# Designing a nanobody against a bacterial antitoxin domain

The target is a protein from Pseudomonadota that contains an antitoxin Xre/MbcA/ParS-like toxin-binding domain.

Target sequence: MTKKSELELRIDELQILAIETFGTKTMADAWLHKENFALGATPISMAESESSLEEVKKVLSAISYGGVV

Starting nanobody: EVQLLESGGGLVQPGGSLRLSCAASGFTFGNLLDSWVRQAPGKGPEWVSGIIIANDATYYARSVKGRFTISRDNSKNTLYLQMNSLRAEDTAVYYCARFPLRFLVTNNIDSAEYRGQGTLVTVSS

Here is the predicted structure of the unmutated complex.
């Protein structure tokens, strides 16, 4: 079995969350690679650390669970 | 009907500070991202910062993060933008605008549900 790096695991997790949020791999991939105004970076680049990945998760959470009502 | 009115713009030197206000009147249905958008001469609109009305979570564009602070006074239904360390490239007309929360992932600047008339900020020596 080939071991994945921590970076690869964070990228995998982010890809799964994006597919769940946007519904298709095509839409998720488009979002992951486009500069996002609220993040100030491409979402995929934010997998580089656990703290930056958490920022992406907070954005996805804000819109996925009806946000704050 | 919701009306948004910006104030506080003016002429300031580089490195200076200004505080913008956006007074809202009327009632809104739903929870929105209460935001500042700016438009420099000859340029398209640029989203600057937003705050979620319900929980005060704040978000900033990369170009202003660390220099600008967004806040709300819910008792006055007023949105603020504290702008510090101003630069010439911050020169623009600043608008308050309210977006659906989906803006946080879509970047869709045209999705604003309400927008004010704007206030001019000029940063020049």
């Amino acid at each position: 079995m080939t071991k994945k790096s921590e970076l690869e695991l964070r990228i995998d997790e982010l890809q799964i969350l994006a597919i769940e949020t946007f519904g298709t791999k095509t839409m998720a991939d488009a979002w992951l690679h486009k500069e996002n105004f609220a993040l100030g970076a491409t979402p995929i680049s934010m997998a580089e650390s656990e703290s930056s990945l958490e920022e992406v998760k907070k954005v996805l959470s804000a819109i996925s669970y009806g946000g704050v009502v | 009907e919701v009306q948004l009115l910006e104030s506080g713009g003016g002429l300031v030197q580089p490195g200076g500070s200004l505080r913008l206000s956006c007074a809202a009147s009327g009632f809104t249905f739903g929870n929105l991202l209460d935001s500042w958008v700016r438009q420099a001469p000859g340029k398209g609109p640029e989203w600057v910062s937003g705050i979620i009305i319900a929980n005060d979570a704040t978000y900033y564009a990369r170009s202003v993060k660390g220099r600008f602070t967004i806040s709300r006074d819910n008792s006055k239904n007023t949105l603020y933008l504290q702008m510090n360390s101003l630069r010439a490239e911050d020169t623009a007309v600043y608008y308050c605008a309210r977006f659906p929360l989906r803006f946080l992932v879509t970047n869709n600047i045209d999705s604003a549900e309400y927008r004010g008339q704007g206030t001019l900020v000029t940063v020049s020596s």

The site combines helical target residues, including F22, W31, K58, V59, A62, I63 and Y65, with loop residues around F37 and V68. Numbering is sequential along each chain, not by an antibody scheme. Every structure and outcome here is computed, and none is measured at the bench.

The starting nanobody is our first working design. Each mutant is made from the current working design and replaces it only if predicted to be better. From here on, residues are the binder's unless assigned to the target.

1. Is a mutant with N to L at position 55 and L to N at position 104 worse at binding than the working design? Yes, it is predicted to be worse. N55 in CDR2 has no stable contact, while L104 in CDR3 makes a backbone hydrogen bond to target N36. The mutant cannot be placed reliably, and since asparagine could make the same bond, the cause is unclear.

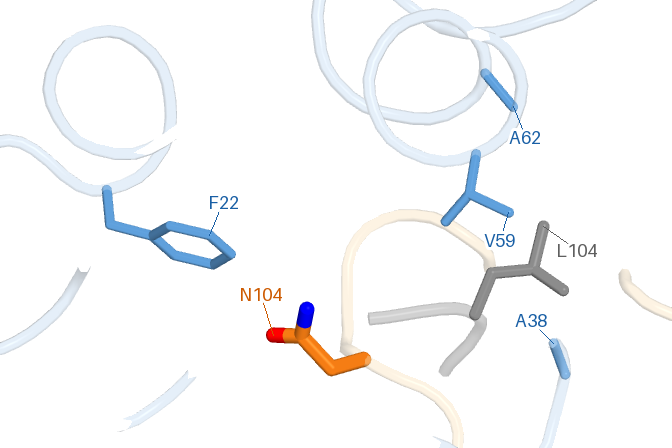
L to N at position 104, overlaid on the working design's pose, with the old side chain gray, the new one orange and target F22, A38, V59 and A62 blue. Here and below, any dashes link polar atoms that lie close in one sampled model; some don't hold up in repeat predictions, and the text doesn't count them.

2. Would T to N at position 106 with N to D at position 107 make a stronger or weaker candidate? Far weaker, the prediction says. T106 has no lasting contact, but N107 rests against target N36 and F37 and hydrogen-bonds to the target backbone at E35 and F37. No dependable pose emerges, perhaps partly because aspartate lacks the amide's hydrogen-bond donor.

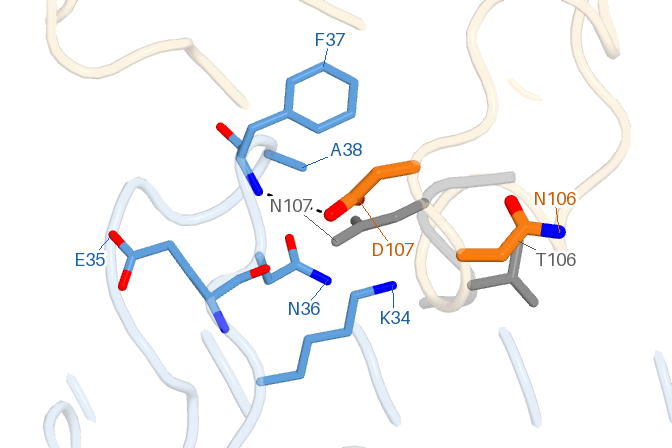
T to N at position 106 and N to D at position 107, with target E35, N36 and F37.

3. Do N to F at position 31 and V to L at position 105 enhance binding? No, predicted binding is about the same, so neither is kept. F31 in CDR1 newly reaches target Y65, and leucine preserves valine's contacts with target F22, W31 and I63. CDR2 also gains contacts, without evident benefit.

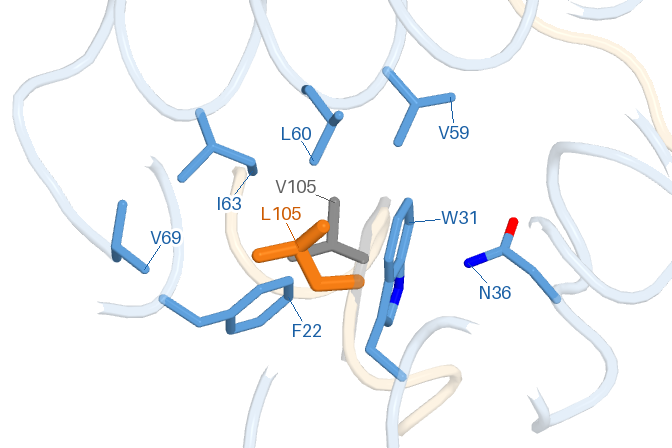
V to L at position 105, with target F22, W31 and I63.

4. What do Y to H at position 59 and N to I at position 107 do to affinity? They lower predicted affinity sharply. Y59 in CDR2 lies against target A38 and V59, but the mutant's placement is uncertain. Isoleucine's side chain cannot hydrogen-bond to the target loop, and histidine may cover the nonpolar patch less well.

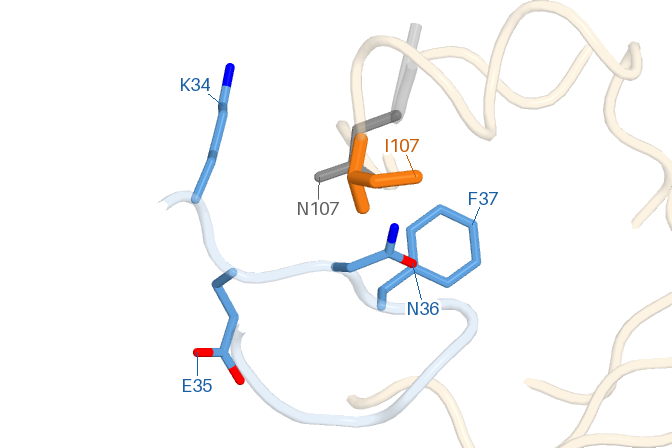
N to I at position 107, with target E35, N36 and F37.

5. Is binding worse with N to A at position 31, L to A at position 104 and V to T at position 105? Yes, it is expected to be worse. No trustworthy pose results. Threonine may bring an unwelcome hydroxyl to where valine meets target F22, W31 and I63, though the other changes could contribute.

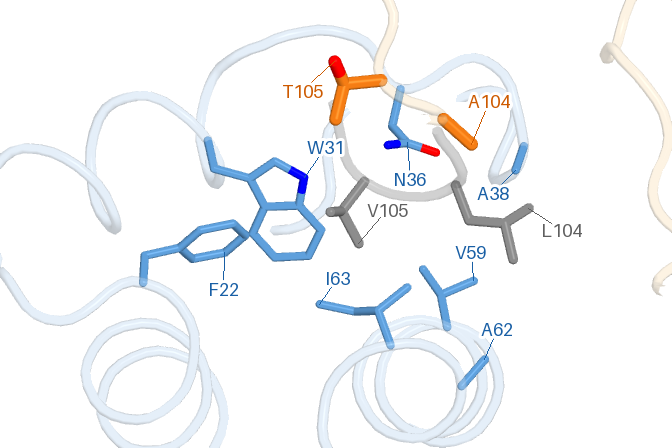
L to A at position 104 and V to T at position 105, overlaid on the working design's pose with target F22, W31 and I63.

6. Would F to S at position 103 with L to I at position 104 strengthen or weaken the candidate? It is predicted to be much weaker. The new contacts are uncertain, but serine removes the ring that meets target F37, and isoleucine's branching might disturb the backbone bond to target N36.

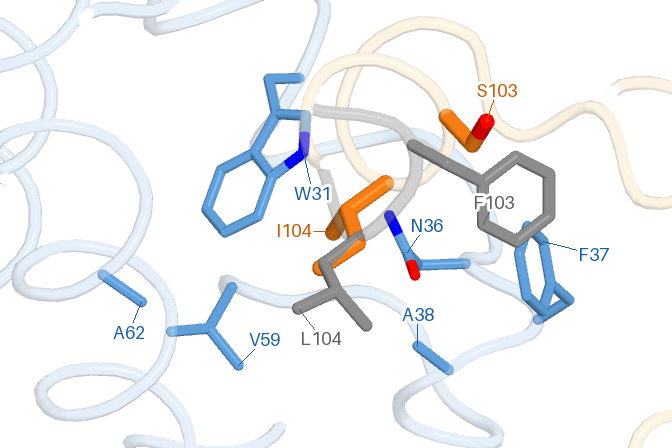
F to S at position 103 and L to I at position 104, with target W31, N36 and F37.

7. Do I to S at position 52 and N to Y at position 107 improve binding? No, modelled binding falls steeply. The mutant finds no convincing pose. I52 has no stable contact to lose, so suspicion falls on exchanging the compact amide of N107 for a bulky ring.

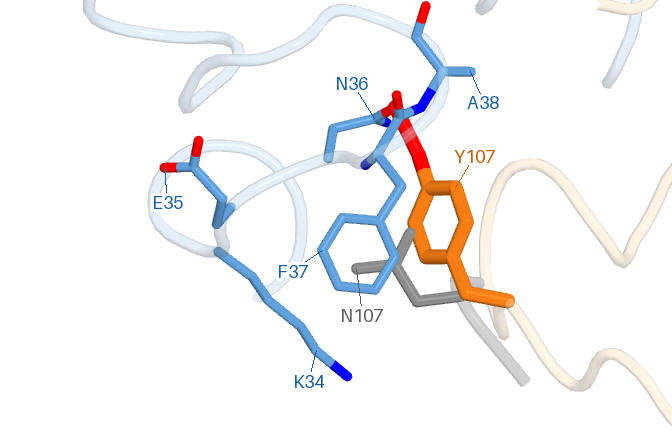
N to Y at position 107, with target E35, N36 and F37.

8. What happens to affinity with N to G at position 31, L to A at position 104 and V to T at position 105? Computed affinity drops greatly. Again no reliable pose appears. Only glycine at position 31 distinguishes this from mutant 5, so a looser CDR1 may add to the damage.

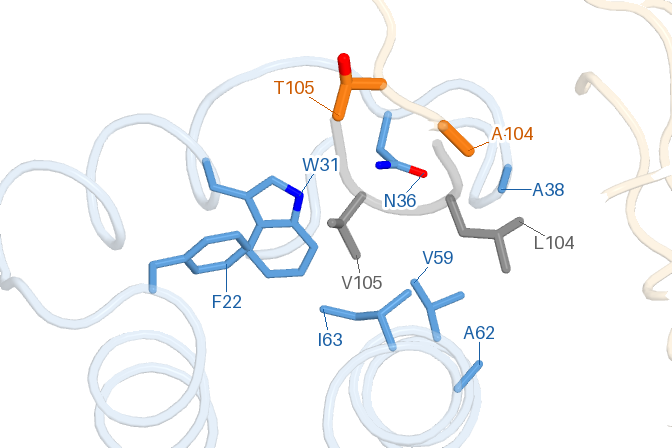
L to A at position 104 and V to T at position 105, overlaid on the working design's pose with target W31, N36 and I63.

9. Is binding worse with A to G at position 54 and Y to F at position 59? No, it is predicted to be far better, and this becomes the working design. F59 keeps tyrosine's contacts with target A38 and V59 and adds target K58 and A62. Position 54, previously without stable contact, grazes target Y65. N31 gains a hydrogen bond to target Y65, I52 reaches target A62, and L104 gains a backbone bond to target W31, although V105 stops packing there. Shedding the hydroxyl, freeing the backbone, or both may help CDR2 settle.

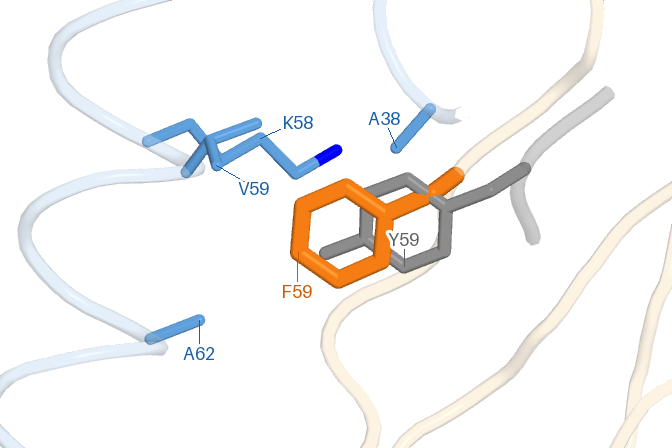
Y to F at position 59, with target A38, K58, V59 and A62.

10. Would L to Q at position 32 with A to D at position 57 give a stronger or weaker candidate? Weaker, by prediction. Neither residue at position 32 engages the target steadily. D57 presses against target K58, which alanine only brushes, but the recent gains at N31, I52 and L104 vanish. A nearby opposite charge is no guarantee of improvement.

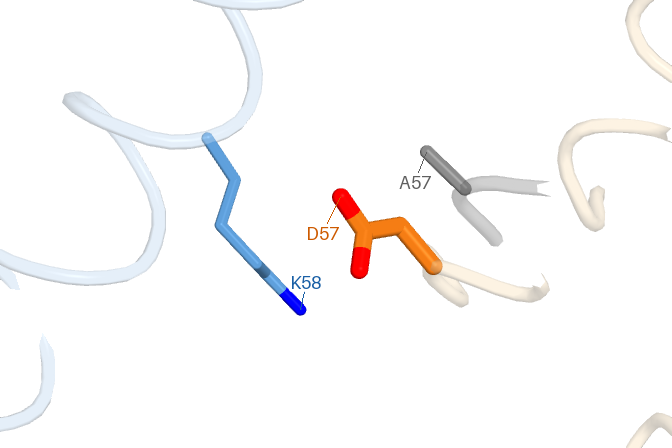
A to D at position 57, with target K58.

11. Do A to D at position 57 and F to Y at position 59 enhance binding? No, they reduce predicted binding. Position 57 still only brushes target K58, and tyrosine gives up target A62. V105 regains its packing against target W31, but the same N31, I52 and L104 contacts disappear, which may explain the decline.

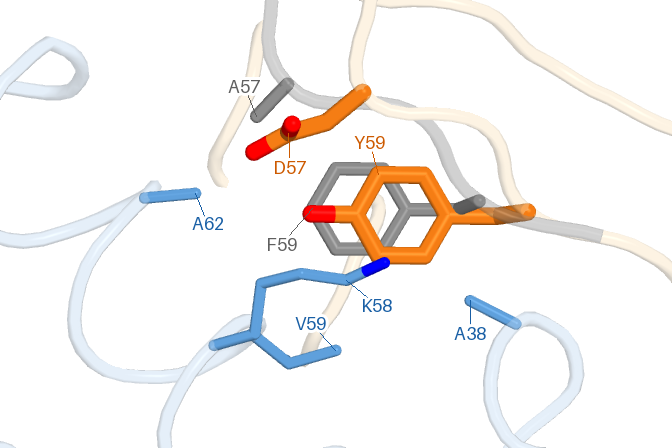
A to D at position 57 and F to Y at position 59, with target K58, V59 and A62.

12. What do I to N at position 52 and F to E at position 59 do to affinity? They cut expected affinity severely. I52 lies against target A62 and Y65, and F59 covers the patch around target V59. The mutant has no credible pose; polar replacements probably suit this largely nonpolar surface poorly.

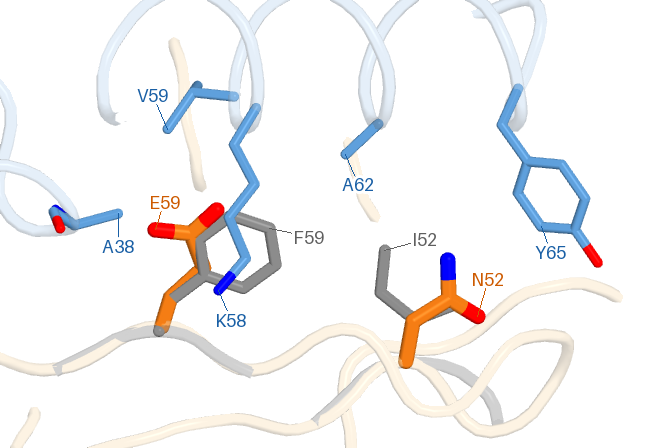
I to N at position 52 and F to E at position 59, overlaid on the working design's pose with target V59, A62 and Y65.

13. Does binding suffer with N to V at position 55 and F to E at position 59? Yes, it is predicted to be far worse. Valine loses asparagine's packing against target Y65. Glutamate retains only target V59 among the ring's partners and sits near target E55, where like charges probably repel.

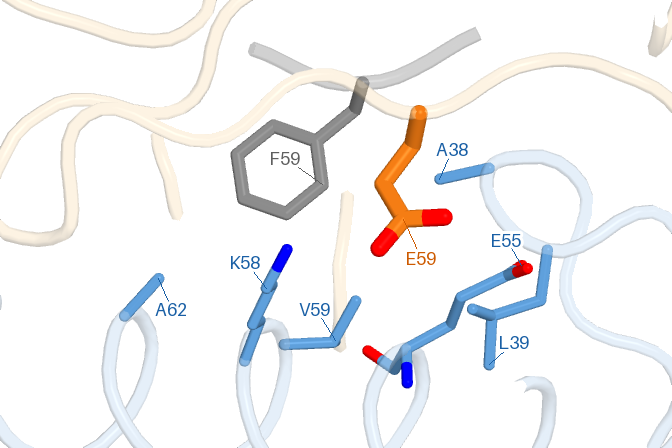
F to E at position 59, with target E55, K58 and V59.

14. Would R to L at position 102, F to I at position 103 and N to D at position 107 make a stronger or weaker candidate? Weaker, as modelled. L102 and I103 still meet target V68 and F37, respectively. D107 keeps the bond to the backbone of target F37 but loses that to target E35, consistent with a missing donor.

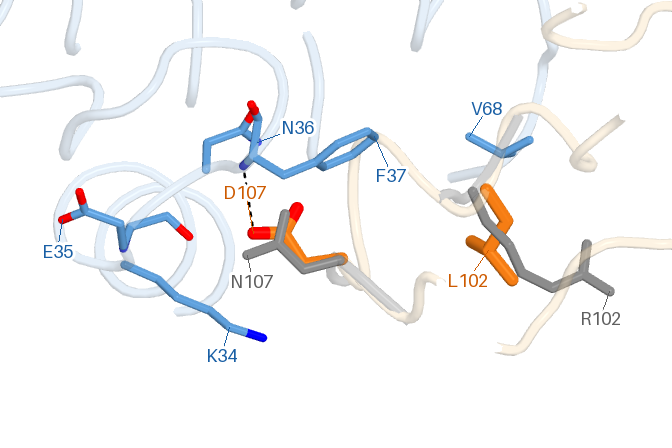
R to L at position 102 and N to D at position 107, with target E35, F37 and V68.

15. Do A to D at position 57, F to Y at position 59 and P to T at position 100 enhance binding? Yes, predicted binding improves, and all three enter the working design. D57 leans on target K58, position 59 loses target K58 and A62, and I109 reaches target F37. Only T100 separates this from mutant 11, so it earns the credit in this setting. Neither proline nor threonine makes stable target contact here, which suggests an effect on the shape of CDR3.

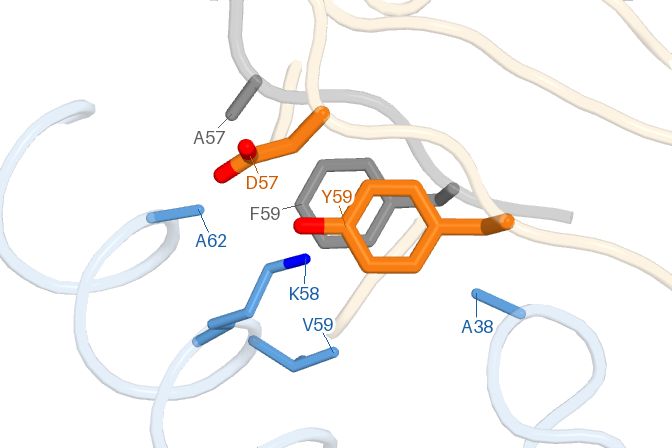
A to D at position 57 and F to Y at position 59, with target A38, K58 and V59.

16. How does affinity respond to I to M at position 52, R to I at position 102 and N to L at position 107? Predicted affinity plunges. Beforehand, I52 grazes target A62 and R102 rests on target V68; afterward, the pose is uncertain. Losing the hydrogen bonds of N107 is again a plausible cause.

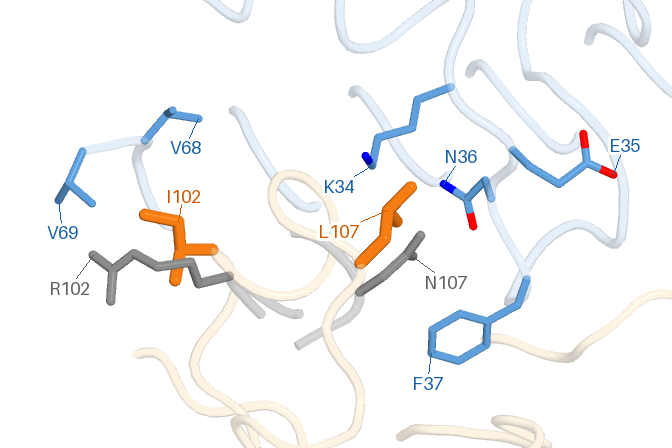
R to I at position 102 and N to L at position 107, with target E35, F37 and V68.

17. Is binding worse with N to V at position 31 and R to V at position 102? Yes, computed binding is worse. V102 still meets target V68, whereas V31 loses asparagine's contact with target Y65. That loss may matter, though either change could be responsible.

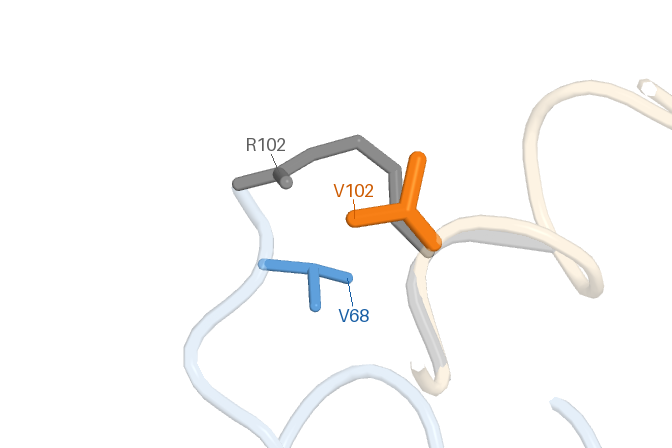
R to V at position 102, with target V68.

18. Would Y to F at position 59 with V to I at position 105 give a stronger or weaker candidate? Stronger, the prediction says, and both join the working design. F59 trades target A38 for K58 while keeping target V59. Isoleucine retains target F22 and I63 and adds target V68, perhaps filling that nonpolar space more fully. I52 and N55 also gain target Y65, and L101 target G66. The two changes cannot be credited separately.

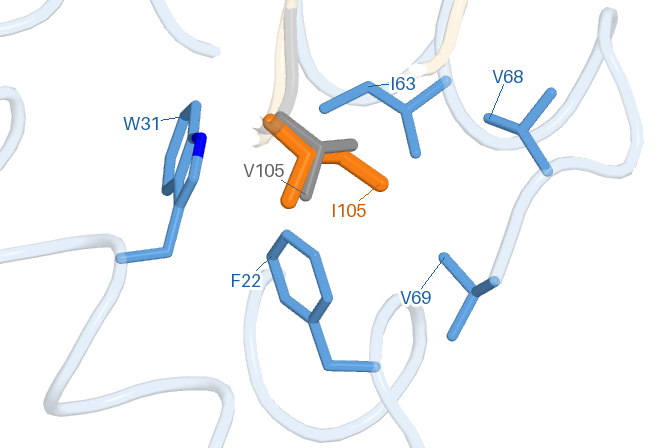
V to I at position 105, with target F22, I63 and V68.

19. Do I to L at position 52, T to N at position 58 and I to Q at position 105 improve binding? No, they greatly reduce predicted binding. L52 loses target Y65, while N58 preserves a backbone bond to target K58. Glutamine meets target F22 and W31 but loses target I63 and V68, probably being too polar for these neighbors.

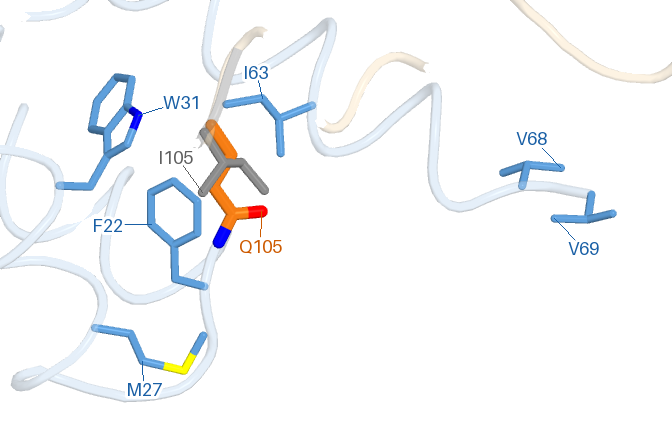
I to Q at position 105, with target F22, W31, I63 and V68.

The best design overall is mutant 18, predicted to bind far better than the start, with a confidently modelled interface. It carries A to G at position 54, A to D at position 57, Y to F at position 59, P to T at position 100 and V to I at position 105.

Final sequence: EVQLLESGGGLVQPGGSLRLSCAASGFTFGNLLDSWVRQAPGKGPEWVSGIIIGNDDTFYARSVKGRFTISRDNSKNTLYLQMNSLRAEDTAVYYCARFTLRFLITNNIDSAEYRGQGTLVTVSS

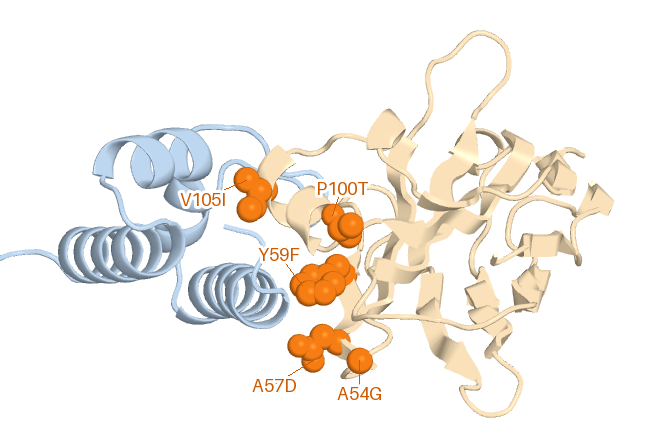
The final complex, with the target pale blue, the binder pale orange and side chains that differ from the start as orange spheres.

So what does this target want? In CDR3, the predictions favor an aliphatic side chain at position 105 against target F22, I63 and V68, and asparagine at position 107 to bond with the target backbone at E35 and F37. Every mutant replacing N107 or L104 fares worse, though always alongside other changes. F103, I109 and framework W47 supply nonpolar packing around target F37, and threonine is favored over proline at position 100.

Elsewhere, the predictions favor an aromatic ring at position 59 against target V59, with phenylalanine in the best design, and N31, I52 and N55 gathered around target Y65. They argue against polar side chains at positions 52 and 105, glutamate at position 59 near target E55, and assuming that added contacts alone make a better binder.